# Design review of a nanobody against Evansella RNA 2',3'-cyclic phosphodiesterase

The starting design was a 126-residue nanobody that sat against the Evansella RNA 2',3'-cyclic phosphodiesterase with all three of its CDR loops. All structures and binding outcomes here were computed, not measured. Numbering is sequential along each chain and follows no antibody scheme.

Starting design: QVQLVESGGGSVQAGGSLRLSCAASGNDVSFDLYGWFRQAPGKEREGVAALNYFNEITYYADSVKGRFTVSLDNAKNTVYLQMNSLKPEDTALYYCAANPYEAGNGSLRPGKYQYWGQGTQVTVSA

Target: MASSHFFIGISVPENVNSYLVELQEQLSLENYYKKITFAEDFHITLLFLGDWGKEGDRESLWSALADRLAEEKPFKLALDRTGIFGSKNKPRVFWAGISGEQALSQIQELTSSKAEEYSFHREKRPYRPHITLAKSYNTDEDFSEGTGTTLNNMEWLVEEVILYEVRPGKKPMYKPVSKIQFSG

In CDR1, Asp28 and Asp32 formed salt bridges with target Lys35 and Lys135, respectively. In CDR2, Phe54 lay against target Phe85, Val93, His130 and Lys135, while Tyr53 and Glu56 met target Arg92. CDR3 spread over target His5, Phe48, Asp51, His121, Glu123 and Pro168.

Round 1. Compared with the starting design, the binder carrying Q114Y showed a gain in predicted affinity. In CDR3, Gln114 had touched target His5 and Pro168 and hydrogen-bonded to the backbone of target Ser3. Tyrosine gave up that bond, kept the packing and also reached target Ala2. A broad ring probably suited this patch better than an amide, although other CDR3 contacts shifted too. This variant became the current lead.

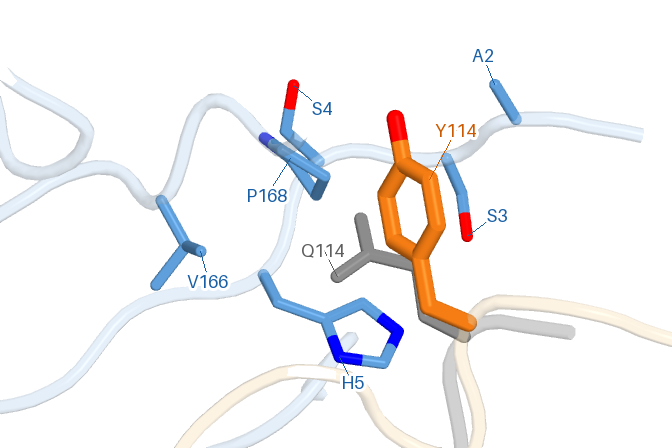
Q114Y, with the old side chain in gray, the new one in orange, and target residues including Ala2, His5 and Pro168 in blue. The close-ups each come from a single predicted structure, whose polar contacts are dashed; some don't hold up in repeat predictions, and the text doesn't count them.

Round 2. For I57F+N105D, predicted binding was up. In CDR2, Phe57 rested on target Arg125, as isoleucine had. In CDR3, Asp105 stayed against target Glu123 despite their like charges, and gained hydrogen bonds to that residue and to the backbone of target Lys124 and Arg125. Carboxylates pair well with backbone amides, which may have helped, but neither substitution was tested alone. Both were carried forward.

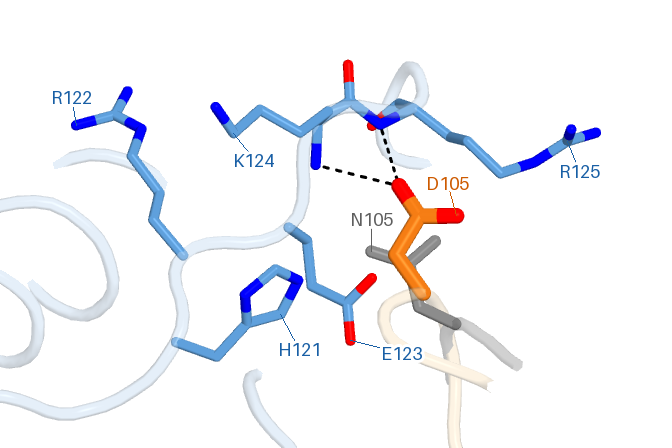
N105D beside the target stretch from His121 to Arg125.

Round 3. According to the structural model, Y53N left binding about the same. Asparagine at this CDR2 position kept tyrosine's packing and backbone hydrogen bond with target Arg92 but no longer touched target Ser136. The ring therefore seemed to add little. The current lead stood.

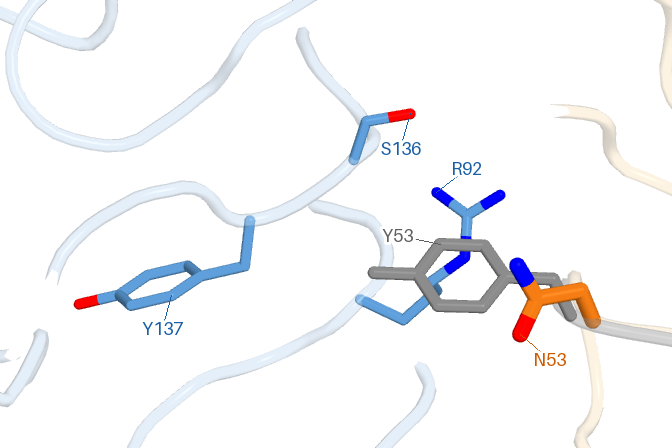
Y53N with target Arg92, Ser136 and Tyr137.

Round 4. Following Y53D, predicted affinity stayed near that of the current lead. Aspartate formed a salt bridge with target Arg92, but lost the backbone hydrogen bond to it and the contact with target Ser136. The charge pair may simply have offset those losses, and the substitution was dropped.

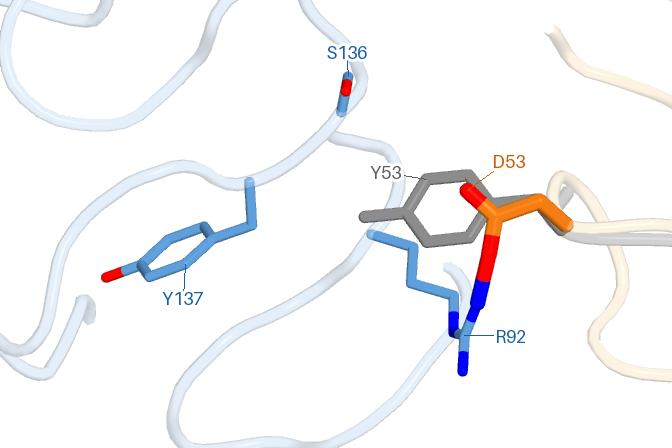
Y53D with target Arg92, Ser136 and Tyr137.

Round 5. Against the current lead, the binder carrying Y115W showed essentially no change in predicted affinity. Both aromatic residues at this CDR3 position leaned on target Pro168, and the larger ring found no further partner. Binder Arg109 picked up a hydrogen bond to target His121 without evident benefit. Tyr115 was retained.

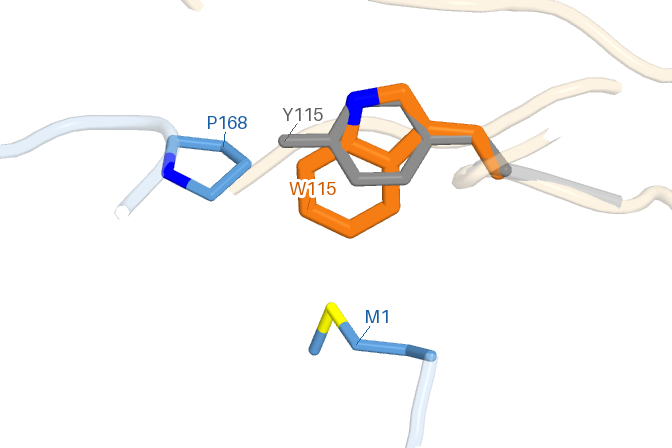
Y115W with target Met1 and Pro168.

Round 6. The prediction for S30D was that binding stayed flat. In CDR1, aspartate preserved serine's hydrogen bond to target Ser136 and added a salt bridge with target Lys34. However, the binder's framework residue Asn74 lost its hydrogen bonds to those same residues, possibly cancelling the gain. Ser30 stayed.

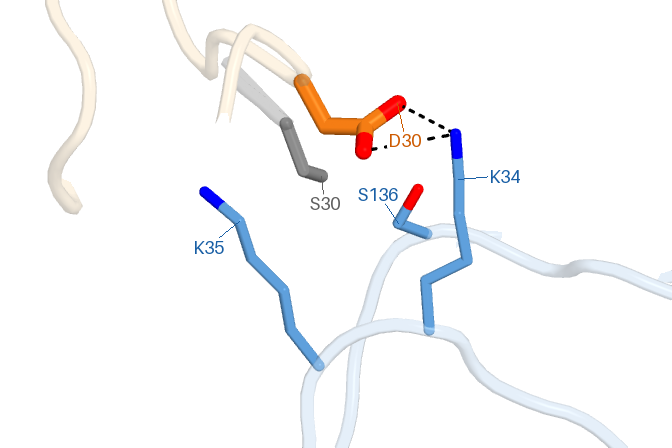
S30D with target Lys34, Lys35 and Ser136.

Round 7. In the model, S107V increased binding. Neither serine nor valine at this CDR3 position made a lasting contact with the target, although binder Asp105 gained a hydrogen bond to target His121. Branched valine may have influenced the loop's shape, but the contacts offered no direct explanation. Val107 joined the current lead.

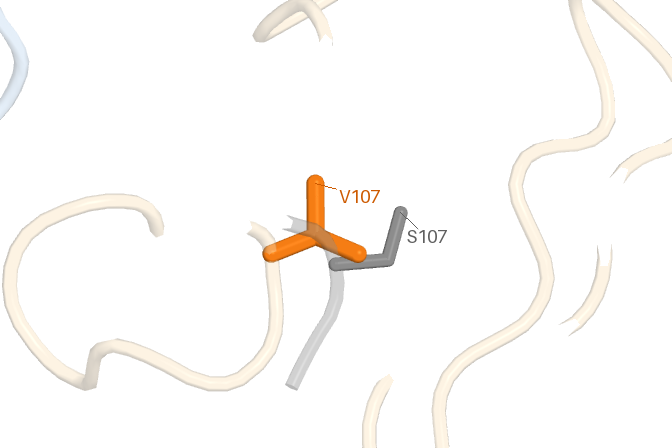
S107V, with no target residue near enough to be drawn.

Round 8. After S30I, computed affinity was maintained. Isoleucine lay against target Lys34 and Lys35, as serine did in the current lead, but could not make the hydroxyl's bond to target Ser136. Together with round 6, this suggested a position tolerant of quite different side chains. The substitution was not kept.

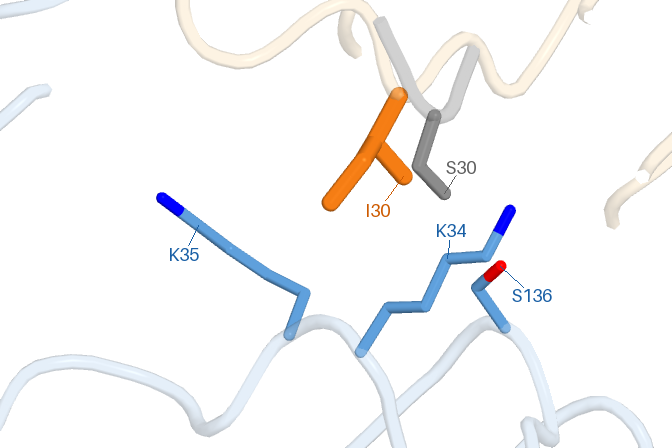
S30I with target Lys34, Lys35 and Ser136.

Round 9. The binder carrying Y53N, now alongside Val107, showed no real change in predicted affinity from the current lead. Asn53 again held target Arg92 and let go of target Ser136. Around that arginine, binder Phe31 and Asp32 gained contacts while binder Phe54 and Glu56 lost them, apparently an even trade. The current lead was unchanged.

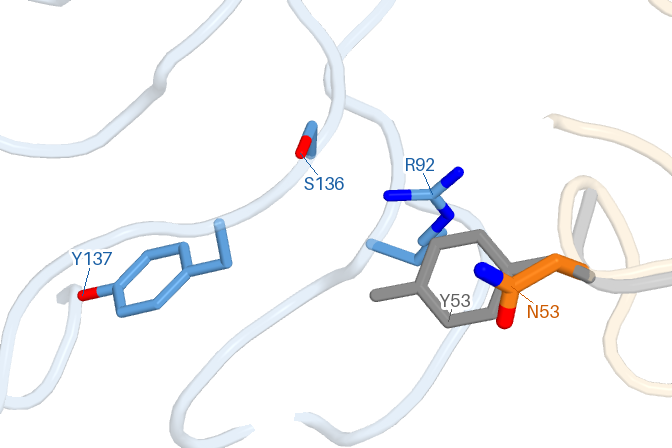
Y53N beside target Arg92, Ser136 and Tyr137.

Round 10. For K112M, modelled binding was up. In CDR3, Lys112 had only grazed target His5, Glu55 and Glu123. Methionine made similarly light contact with target His5, Phe48, Leu49 and Gly50, a more hydrophobic patch that plausibly favored an uncharged chain. New hydrogen bonds from binder Tyr59 to target Arg125 and from binder Glu102 to target His130 may also have contributed. Met112 was carried forward.

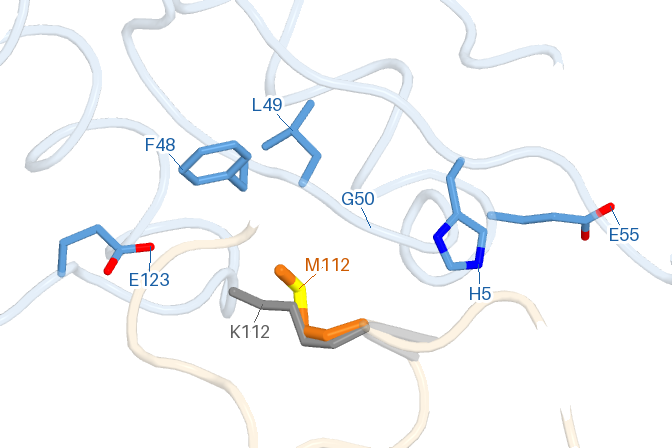
K112M with target His5, Phe48, Leu49, Gly50, Glu55 and Glu123.

Round 11. According to the model, Y113D sharply decreased binding. In CDR3, Tyr113 had contacted target His5 only through a backbone hydrogen bond. The variant could not be placed reliably on the target, so its contacts were unknown. One possibility is that the ring supported the loop's conformation in a way that a small, charged residue could not. Tyr113 was retained.

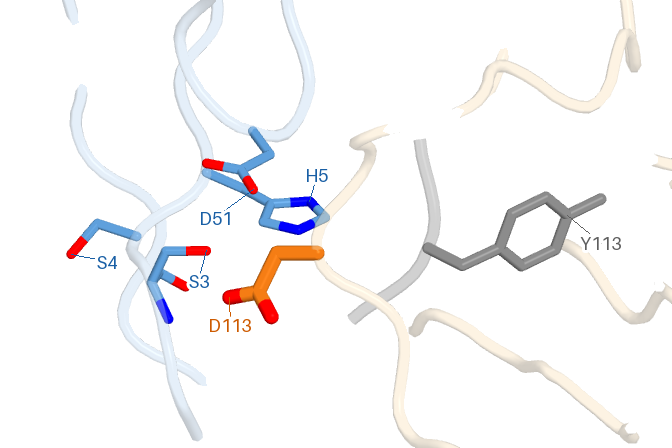
Y113D laid onto the earlier design's pose, with target Ser3, Ser4, His5 and Asp51.

Round 12. Following Y53G+P100R+Y101E, predicted affinity rose above that of the current lead. Gly53 lost the packing on target Arg92 but kept the backbone hydrogen bond. In CDR3, Arg100 exchanged proline's contact with target Pro168 for a backbone hydrogen bond to target Lys135, while coming near the like charge of target Lys35. Tyr101 had engaged target His5, Val166 and Met173, whereas Glu101 lay against target Phe48 and Tyr174 and hydrogen-bonded to the latter. Removing proline may have let the loop settle differently, but no single substitution could be credited. All three were kept.

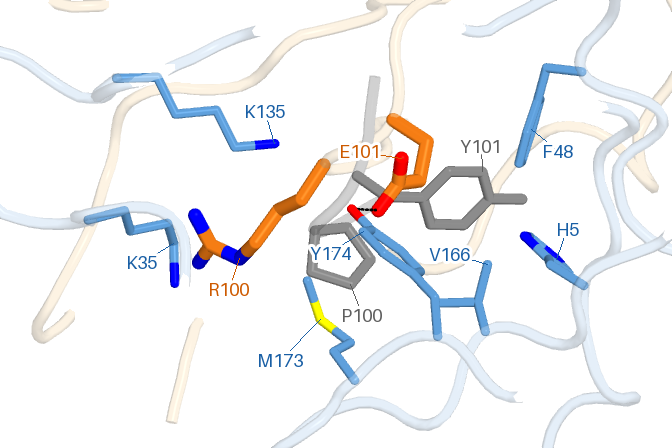
P100R+Y101E with target residues including His5, Lys35, Phe48, Lys135 and Tyr174.

Round 13. Relative to the current lead, the binder carrying D32K showed a large loss of predicted affinity. Lys32 still touched target Lys135, but aspartate's salt bridge was gone. Nearby in CDR1, Asp28 lost contact with target Lys34 and Ser30 lost its hydrogen bond to target Arg92. Turning an attractive pair into two adjacent positive charges was the likely cause. Asp32 stayed.

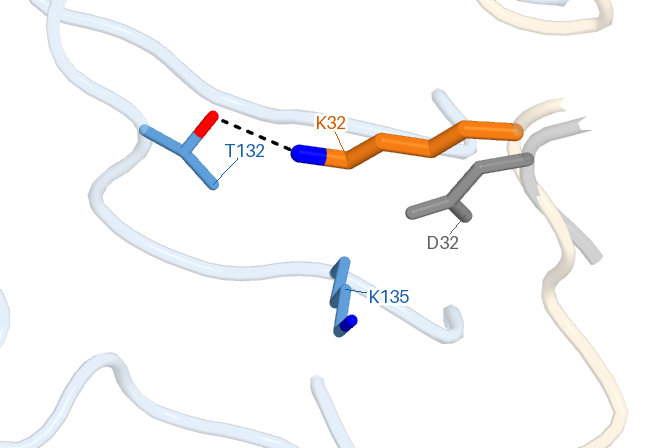
D32K with target Thr132 and Lys135.

Round 14. For F54Y+G106Q+G111H, predicted binding was far down. Tyr54 met target Phe85 and Val93 as phenylalanine had, bringing a hydroxyl to a nonpolar patch. In CDR3, Gln106 touched target His121 but lost glycine's backbone-to-backbone bond with it. His111 kept the backbone bond to target Asp51, lost the one to target His5, and added contacts with target Leu49, Trp52 and Phe120. Several CDR1 contacts also disappeared. Hydroxyl burial or crowding at the former glycines could have been responsible, but their effects were not separated. None was kept.

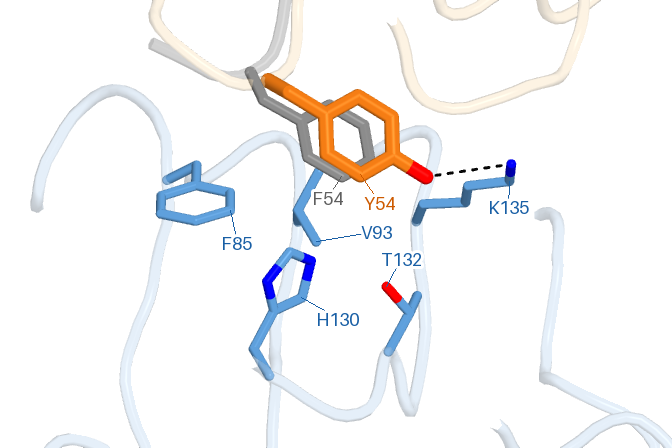
F54Y with target Phe85, Val93, His130, Thr132 and Lys135.

Round 15. In the model, D105E left binding about level. By then, Asp105 sat against target Leu47, Phe120 and Arg122 and hydrogen-bonded to the backbone of target Glu123. The longer glutamate kept the Leu47 contact and bonded to target Ser112 instead, suggesting that either acid could find a partner here. The current lead stood.

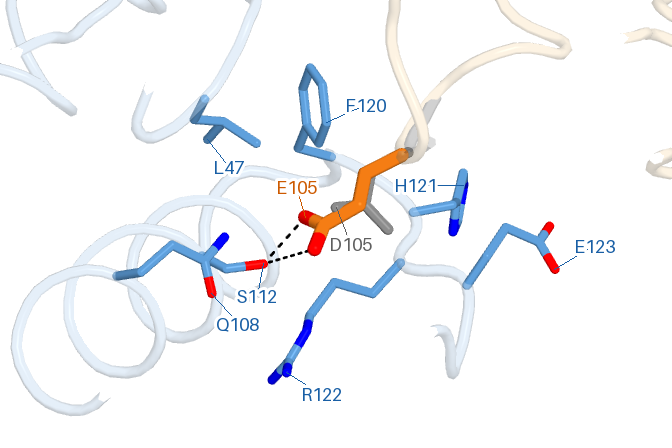
D105E with target residues including Leu47, Ser112, Phe120 and Glu123.

The best design overall came from round 12 and carried Y53G+I57F+P100R+Y101E+N105D+S107V+K112M+Q114Y. It was predicted to bind far better than the starting design, and its interface was modelled with confidence.

Final design: QVQLVESGGGSVQAGGSLRLSCAASGNDVSFDLYGWFRQAPGKEREGVAALNGFNEFTYYADSVKGRFTVSLDNAKNTVYLQMNSLKPEDTALYYCAANREEAGDGVLRPGMYYYWGQGTQVTVSA

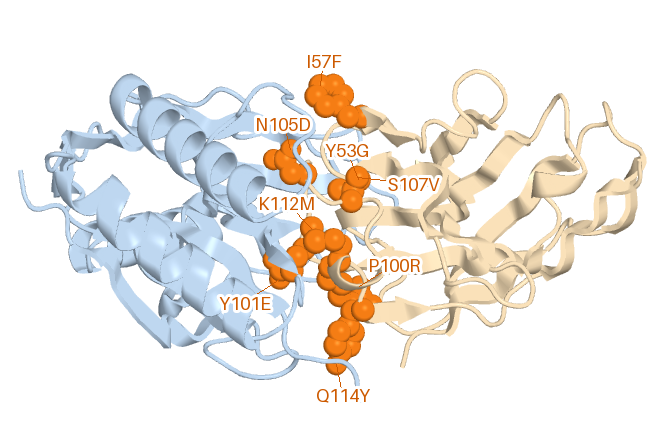
The whole final complex, with the target in pale blue, the binder in pale orange and side chains that differ from the start as orange spheres.

For this target, the predictions favored an acidic CDR1 facing the lysines, above all binder Asp32 opposite target Lys135. They also favored uncharged packing from CDR3, with Met112 by target Phe48 and Leu49 and aromatic Tyr114 on target His5 and Pro168. Binder Val107 appeared to help indirectly.

Other features of the favored interface were never isolated: binder Phe54 on target Phe85 and Val93, binder Phe57 on target Arg125, and binder Glu101 bonded to target Tyr174. Either acid served at binder position 105, and single substitutions at binder positions 30, 53 and 115 made little predicted difference.

The predictions argued against a positive charge at binder position 32, against aspartate in place of Tyr113, and against combining a hydroxyl on Phe54 with larger residues at Gly106 and Gly111, where the binder's backbone paired directly with the target's.